# A nanobody at the surface of DmsD

The starting design is a 123-residue nanobody that sits with all three CDR loops against DmsD, a Tat proofreading chaperone from Desulfovibrio.

Target sequence: MEQEKLTQYVVALQFCSRIFQNSPDEDLLRGVIGGGLLQGFGAWACFRPSELAEKLWNGVLDPKGHAAALAAAYPAEAAQDSCRALYLDLHMDHLALFSGPQPAAAPWESVWREKDRLLFGRRTQEVRDCYREWGLAAERDGHEPEDHLGLELAFILFLVQNMGGAVASSQGQSPKAALAAFMDGHILAWAGDCLKKTSECASTVFCREMSALCCLLLGNVRALVQE

Starting nanobody: QVQLVESGGALVQPGGSLRLSCAASGFSIIFDIMRWYRQAPGKEREWVAGISRSGRSTSYEDSVKGRFTISRDDARNTVYLQMNSLKPEDTAVYYCAAAGYGLPIRSGEFPYWGQGTQVTVSS

Predicted complex (target, then binder):
């Protein structure tokens, strides 16, 4: 794979992991919007059409349309002064979608796969074990369940970044094999539904369109380790 | 491929100043926690400074507080360490490290490291 295209996958995974873990702060928004990142997504390989992504979404995804909507809503000049108003809008959207006792689109695998679970479920433990096979642990011991969407994306990012190396898990598994297994066994089993719900309930163009692009990203990342 | 390339290490006299640079490629630093470490001869590698993804939060090891400043230039995908009032005990190889967003790696076991740059403060 071309180095530039692989970098697009890495940056897209970084971005999605970051924005689903926490709403963007003003400085991040200034850098992302002012730097023109959103204007580039329509041409990125990691957001191209994906049959798998449409299965996960249970619907039609229009990569160019989603990218164009983001670019139109957040032109680079929107970041020239203060991003305070934008930050507040995204912060409130993020809270309603992902936080509190009744998030509109609960961002944890266990909630989607183990109905009636209020705390760490079996899927949380399985995901934690996957991380531990690679010597990884969530940055904040126990504050966020390991099966959070943003953390599962960060683990996928780790595996993608190590696909060309000699690193193996404690059980001898290659990063490519681990990526396929983890995606099929965990994030792909629930994230499409979560991202679709995010899009339906979002109050901002940002969260709506980024959820669709994230689903395309998941489909395209899985395709990196085909056959 | 992810790369971190440090530069700016030199031989300086006590009280002098240096600015180290860490140029990143293959990923974007605006989404990552970036840190500086150093390793003196015969010692284990130690954390020196860190900067949050937003750049608003910086942290420092006690012995360098007030003398060292970590900063970032997102447009150049580069992290800096400004070192003032250098002392002989600051002599070390300085490494830049990327922590990986959202998944802490075991203390001192970052997935991405630079080759290091030598700083020598002669008495």
């Amino acid at each position: 794979m071309e180095q530039e295209k692989l970098t697009q996958y890495v940056v897209a995974l970084q971005f999605c992991s970051r924005i689903f873990q926490n709403s963007p702060d003003e400085d991040l928004l200034r850098g992302v919007i002012g730097g023109g990142l959103l204007q580039g997504f329509g041409a990125w390989a990691c957001f191209r059409p994906s049959e798998l992504a449409e299965k996960l979404w249970n619907g039609v995804l229009d990569p160019k349309g989603h990218a164009a909507a983001l670019a139109a809503a957040y032109p680079a000049e929107a970041a020239q002064d203060s991003c305070r108003a934008l930050y507040l809008d995204l912060h409130m959207d993020h809270l309603a979608l992902f936080s509190g006792p009744q998030p509109a689109a609960a961002p944890w695998e266990s909630v989607w796969r183990e109905k009636d679970r209020l705390l760490f479920g079996r899927r949380t433990q399985e995901v934690r074990d996957c991380y531990r096979e690679w010597g990884l642990a969530a940055e904040r011991d126990g504050h966020e369940p390991e099966d959070h969407l943003g953390l599962e994306l960060a683990f996928i990012l780790f595996l993608v970044q190590n696909m060309g190396g000699a690193v193996a898990s404690s059980q001898g598994q290659s990063p490519k094999a681990a990526l396929a297994a983890f995606m099929d066994g965990h994030i792909l089993a629930w994230a499409g539904d979560c991202l679709k719900k995010t899009s339906e309930c979002a109050s901002t163009v940002f969260c709506r369109e980024m959820s669709a692009l994230c689903c395309l990203l998941l489909g395209n990342v899985r395709a990196l380790v085909q056959e | 491929q992810v790369q971190l390339v440090e530069s700016g290490g030199a031989l300086v006299q006590p009280g002098g100043s240096l600015r180290l640079s860490c140029a990143a490629s293959g990923f974007s630093i605006i989404f990552d926690i970036m840190r500086w470490y150093r390793q003196a001869p015969g010692k284990e590698r130690e954390w020196v400074a860190g900067i949050s993804r937003s750049g608003r939060s910086t942290s420092y090891e006690d012995s360098v507080k007030g003398r060292f400043t970590i900063s970032r230039d997102d447009a150049r995908n580069t992290v800096y360490l400004q070192m003032n009032s250098l002392k002989p005990e600051d002599t070390a190889v300085y490494y830049c490290a990327a922590a990986g967003y959202g998944l802490p790696i075991r203390s001192g076991e970052f997935p991405y490291w630079g080759q290091g740059t030598q700083v020598t403060v002669s008495s």

Numbering is sequential along each chain and follows no antibody scheme. In CDR1, F31 rests against the target's helical residues Q14, F15, R18, L28 and V32, while R56 in CDR2 forms a salt bridge with target D27. CDR3 sets L103 against target Y131, A154 and F155 and runs alongside a short target strand, L136 to A138. Framework residues V2 and Y112 meet target Q161.

All structures and binding effects here are computed, and experiments would be needed to confirm them.

## The beginnings of CDR3 and CDR1

Round 1: What does A99I, a larger side chain early in CDR3, do?

Result: It comes out behind in the prediction, and the starting design stays. A99 has no stable contact with the target, and the variant cannot be placed reliably, so contacts do not explain the setback.

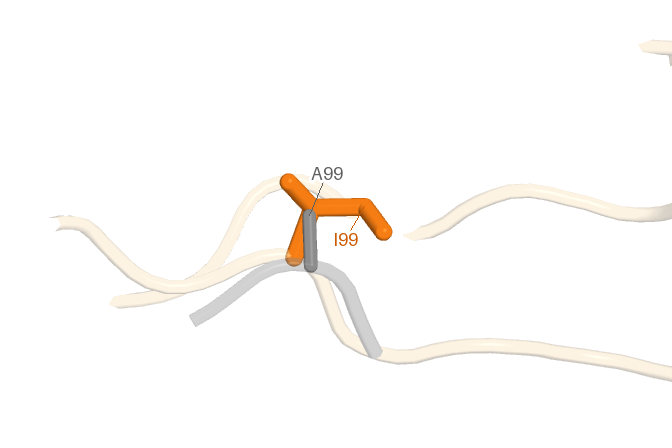
A99I is overlaid on the earlier pose, with the old side chain gray and the new one orange; target residues, blue in other close-ups, are too distant to appear. Here and below, any dashes link polar atoms that lie close in one sampled model; the text goes by what most predictions agree on, which may be fewer bonds.

Round 2: How does G26E in CDR1 fare?

Result: It underperforms badly in silico and is dropped. G26 only grazes target T7 and V10, and with glutamate the nanobody's placement becomes uncertain. The site may need glycine's small size or backbone freedom.

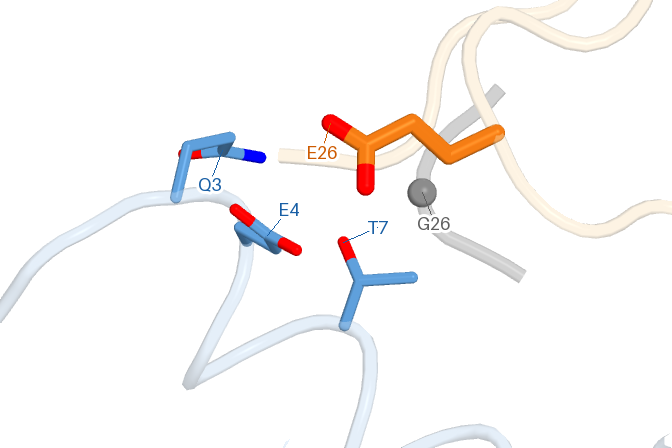
G26E is overlaid on the earlier pose, near target Q3, E4 and T7.

## CDR3 and its neighbors

Round 3: What follows from I105P, which puts a proline in CDR3?

Result: The mutation is computed to be favorable and gives the best design so far. I105 lies against target L136, whereas proline just brushes G135 and L136. Next door, however, binder R106 gains a backbone hydrogen bond with target G135 and contact with L136, while also nearing the like-charged R132. Proline restricts the backbone and may hold the loop in a shape that suits the target strand.

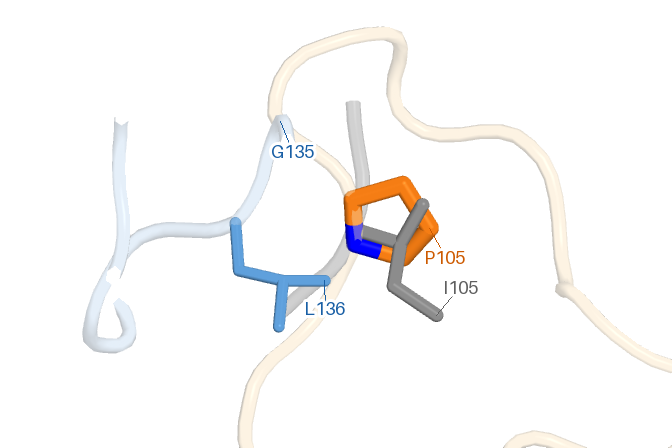
I105P is shown with target G135 and L136.

Round 4: What happens with Y112V at the end of CDR3?

Result: The variant comes out far behind in the prediction, so tyrosine stays. Y112 touches target Q161 and hydrogen-bonds to it. Valine makes no lasting contact, and the nanobody adopts a different pose, suggesting that tyrosine's reach helps set its orientation.

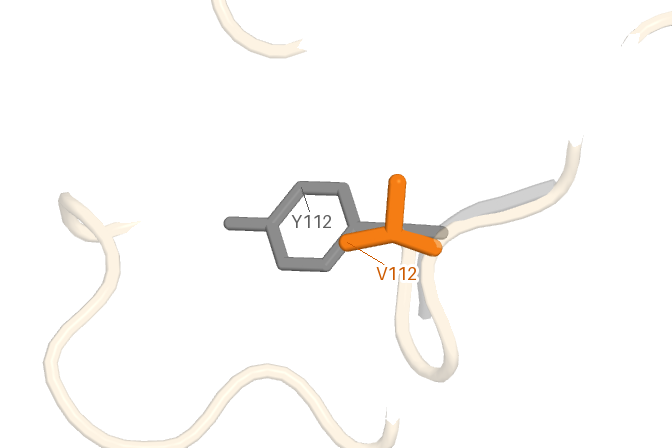
Y112V is shown with the old binder overlaid on the new pose and no target residue near enough to draw.

Round 5: How do I33K in CDR1 and P104V in CDR3 perform together?

Result: The pair outperforms the best design so far by a wide margin in silico, and both are kept. I33 has no regular partner, but K33 forms a salt bridge with target E139. V104 retains proline's backbone hydrogen bond to target A137 and its contact with E139, and adds packing against A137.

Elsewhere, binder R35 also pairs with target E139, and binder R53 pairs with target D25 and touches L28. Binder S28 loses contact with target V11, and binder Y112 loses its hydrogen bond to target Q161. Both charge pairing and closer packing could contribute, but neither mutation is tested alone.

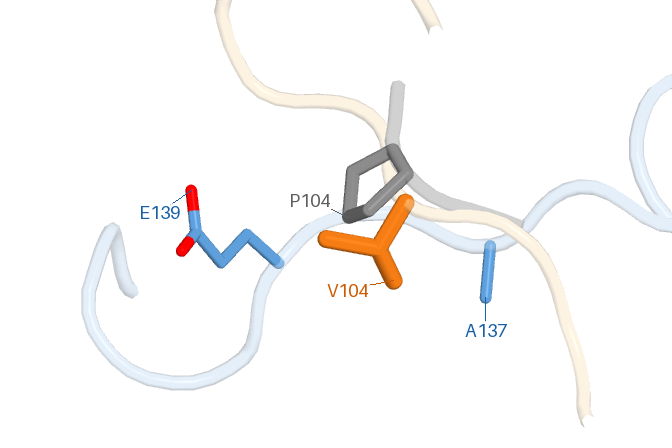
P104V is shown with target A137 and E139.

Round 6: Does R106K in CDR3 make a difference?

Result: It is computed to be about neutral, and arginine remains. Lysine is no longer close to the positive target R132, but it also gives up packing against G135 and L136. Both residues touch target A137 and keep the backbone hydrogen bond with G135, which may matter more than the choice between these side chains.

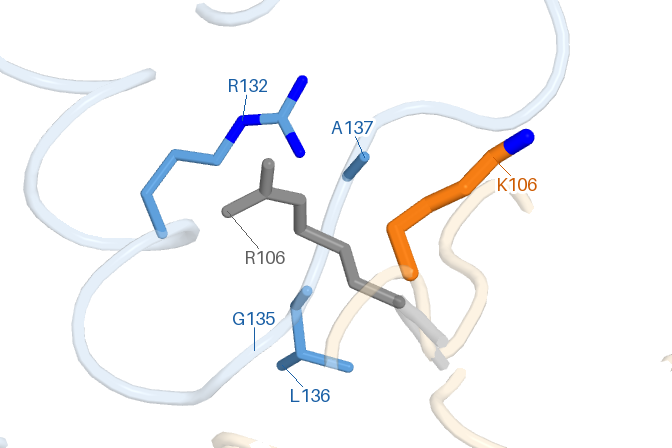
R106K is shown with target R132, G135, L136 and A137.

## CDR2 and the target's charges

Round 7: What comes of reversing a charge in CDR2 with R53D?

Result: It comes out ahead in the prediction and is carried forward. R53 pairs with target D25 and touches L28, but lies against the positive R18. Aspartate makes a salt bridge with target R18, at the price of sitting near the negative D25, and binder F31 gains contact with R18 too. Each charge has one attractive and one repulsive neighbor, so complementing R18 appears to be the better trade.

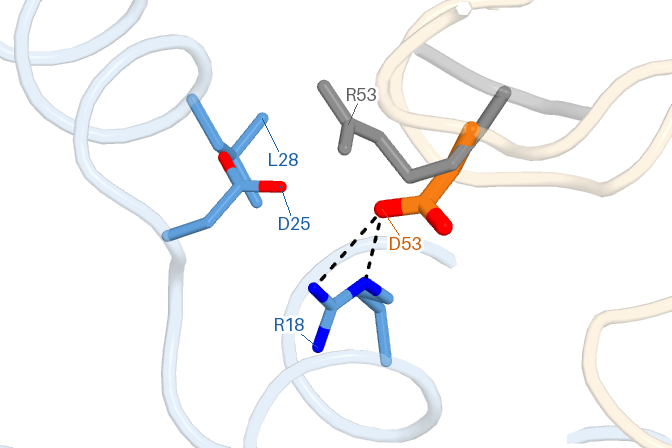
R53D is shown with target R18, D25 and L28.

## CDR3 and the hydrophobic surface

Round 8: How does the aromatic substitution L103F in CDR3 compare?

Result: It comes out about level in the prediction, so leucine stays. L103 nestles among target Y131, L151, A154 and F155, and phenylalanine reaches L136 and A137 as well. Binder P111 gains contact with target F158, while binder V2 loses target V10. Leucine may already cover this hydrophobic patch adequately.

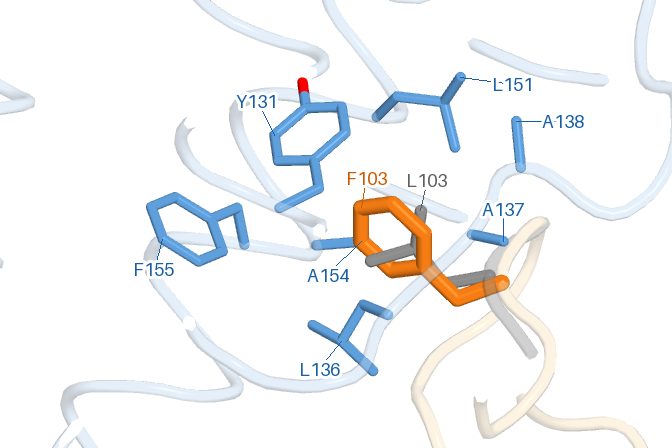
L103F is shown among target Y131, L136, A137, L151, A154 and F155.

Round 9: What does A99I in CDR3 do in the present background?

Result: This time it is computed to be favorable, and it joins the best design so far. Alanine hardly reaches target L136, whereas isoleucine packs against it. Further along the loop, E109 gains a salt bridge with target R132, F110 meets target G135, and Y112 hydrogen-bonds to the backbone of target A168, although P111 loses target V167.

The same mutation underperforms in round 1. The four mutations adopted since then may position the loop so that the extra hydrophobic bulk becomes useful.

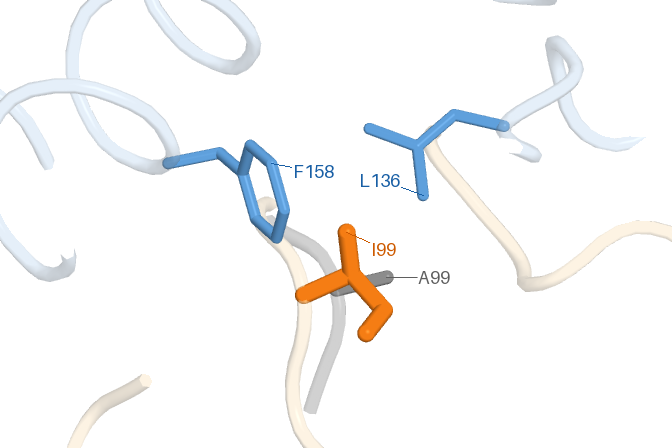
A99I is shown with target L136 and F158.

Round 10: What about G100N, one position further along CDR3?

Result: The mutation is computed to be strongly unfavorable and is discarded. Glycine lightly touches target A154 and L157; asparagine packs against both and hydrogen-bonds to the A154 backbone. Binder D32 also gains a hydrogen bond to target Q14, but binder I99 loses target L136. A side chain here may push the loop out of position, at a cost the new bonds cannot repay.

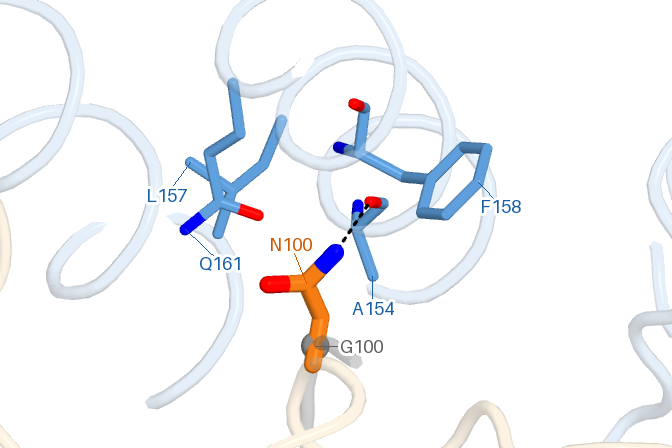
G100N is shown with target A154, L157, F158 and Q161.

Round 11: How does CDR3 respond to F110N?

Result: The variant underperforms in silico, and phenylalanine is retained. Its ring lies across target G135, L136 and F158, a largely nonpolar surface where the smaller, polar asparagine finds no stable hold. The effects spread: binder F27 loses packing with target Q14, binder D53 loses packing with target R18, and binder R35 loses its salt bridge to target E139. New contacts with target V11 and D27 apparently do not compensate.

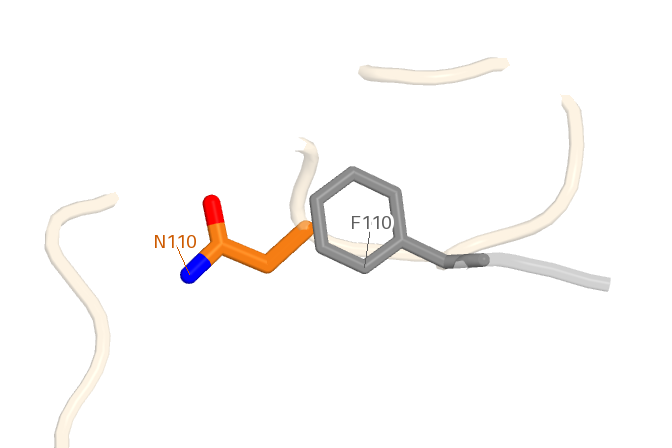
F110N is shown with the old binder overlaid on the new pose and no target residue within drawing range.

## The charged side chains of CDR2

Round 12: What is the effect of removing a CDR2 charge with R56S?

Result: The prediction is essentially unchanged, and the mutation is not adopted. R56 forms a salt bridge with target D27, while serine has no consistent partner. The bridge seems to contribute little, perhaps because water competes for both charges.

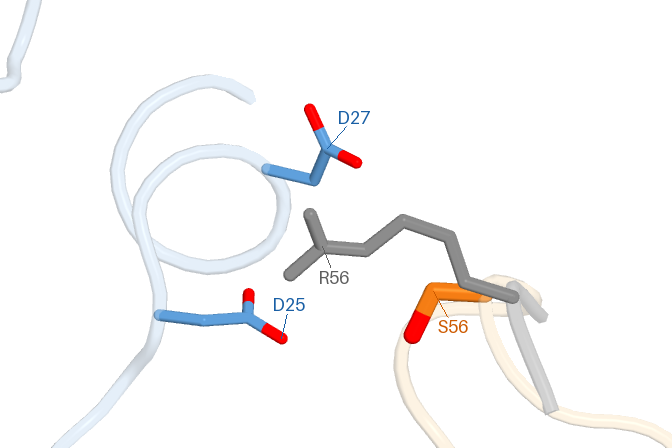
R56S is shown with target D25 and D27.

Round 13: How does D53E, a longer acidic side chain in CDR2, fare?

Result: It performs on a par with the best design so far in silico, so aspartate stays. Glutamate keeps the packing and salt bridge with target R18 and is no longer close to D25. That suggests the pairing with R18 matters more than the nearby like charge.

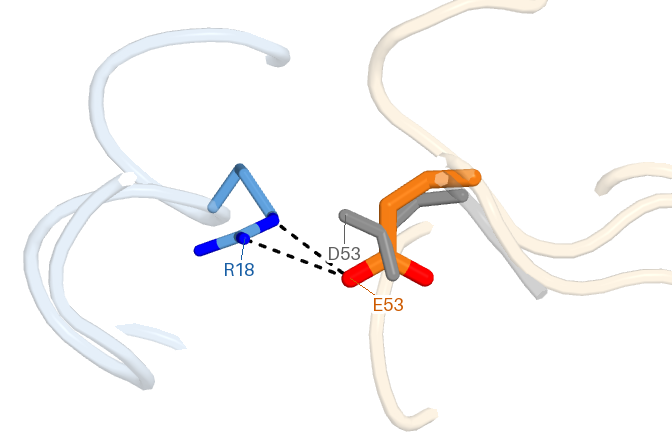
D53E is shown with target R18.

## Across CDR3 and CDR2

Round 14: What happens when Y101H and Y112L replace two CDR3 tyrosines?

Result: Together they come out behind in the prediction, and neither is kept. H101 preserves contact with target R18 and the backbone hydrogen bond to Q21, but loses tyrosine's packing against Q21 and hydrogen bond to N22. Y112 by now lies against target W134, F158, V167 and A168 and bonds to the A168 backbone; leucine maintains none of this.

The salt bridges from binder R35 and D53 to target E139 and R18 also disappear, while contacts form with target V11 and D27. Round 4 makes position 112 a plausible contributor, but the two mutations' effects cannot be separated.

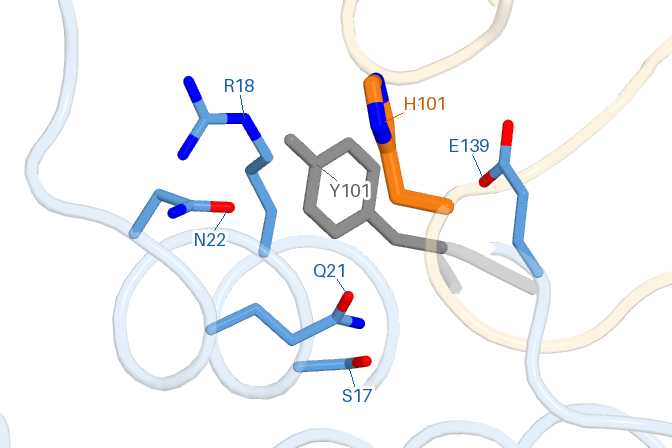
Y101H is shown with target S17, R18, Q21, N22 and E139.

Round 15: How does L103F in CDR3 perform with I99 in place?

Result: Once again it is computed to be roughly neutral, and leucine remains. As before, phenylalanine keeps target Y131, L151, A154 and F155 and adds L136 and A137. In neither background does touching more residues bring a clear predicted benefit.

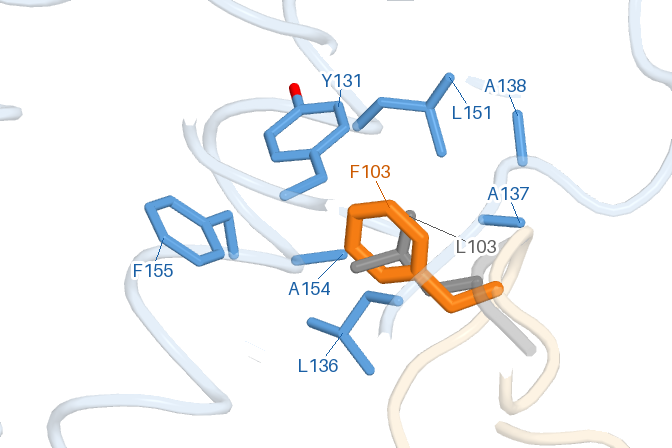
L103F is shown with target Y131, L136, A137, L151, A154 and F155.

Round 16: What does S54N in CDR2 change?

Result: The variant comes out about even in the prediction and is set aside. Serine only skims target D25 and D27, whereas asparagine hydrogen-bonds to D25. The new bond may simply replace one that would otherwise form with water.

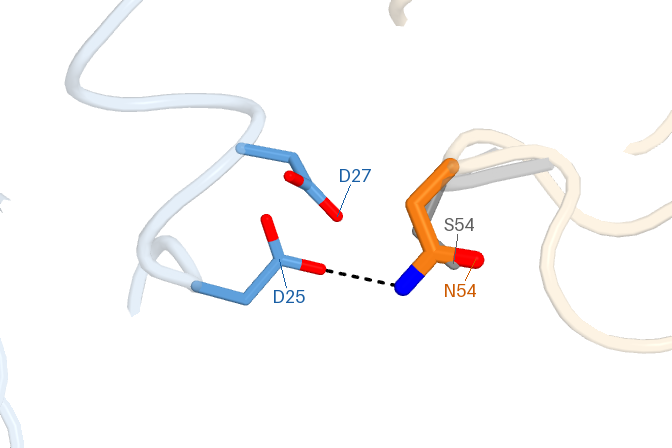
S54N is shown with target D25 and D27.

## The whole interface

The best design overall carries I33K, R53D, A99I, P104V and I105P. It comes out far ahead of the starting design in the prediction, and its interface is modelled with confidence.

Final nanobody: QVQLVESGGALVQPGGSLRLSCAASGFSIIFDKMRWYRQAPGKEREWVAGISDSGRSTSYEDSVKGRFTISRDDARNTVYLQMNSLKPEDTAVYYCAAIGYGLVPRSGEFPYWGQGTQVTVSS

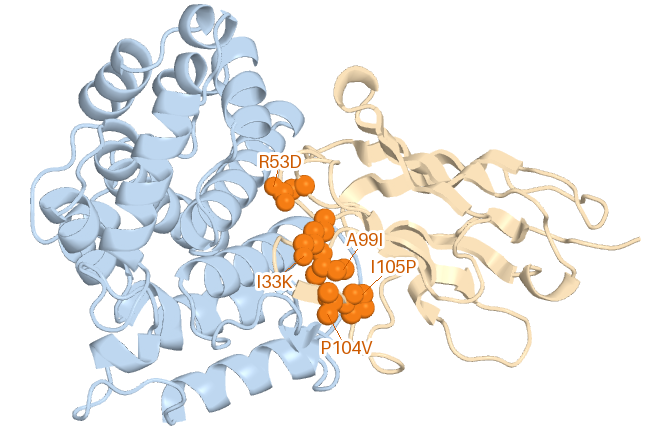
The final complex shows the target in pale blue and the binder in pale orange, with side chains that differ from the start as orange spheres.

## What DmsD wants from a binder

The predictions favor a CDR3 that pairs its backbone with target G135, A137 and E139, through binder positions 106, 104 and 102. Proline suits position 105. Around this pairing they favor hydrophobic side chains: leucine or phenylalanine at 103, phenylalanine at 110 and, depending on the surrounding sequence, isoleucine at 99 against target L136. Tyrosine is preferred at 112. Binder F31 and Y101 cover the target surface around R18, although neither is tested alone.

For charge, the predictions favor aspartate or glutamate at binder position 53, facing target R18. Binder K33 and R35 complement target E139, though K33 is only assessed together with V104. Binder positions 54, 56 and 106 tolerate the substitutions tried.

The changes to avoid are G26E, G100N and Y112V, which carry the largest computed penalties, along with a small polar residue at 110 and the combination of Y101H and Y112L. Added contacts alone do not ensure better predicted binding, so each mutation needs judging within the design that carries it.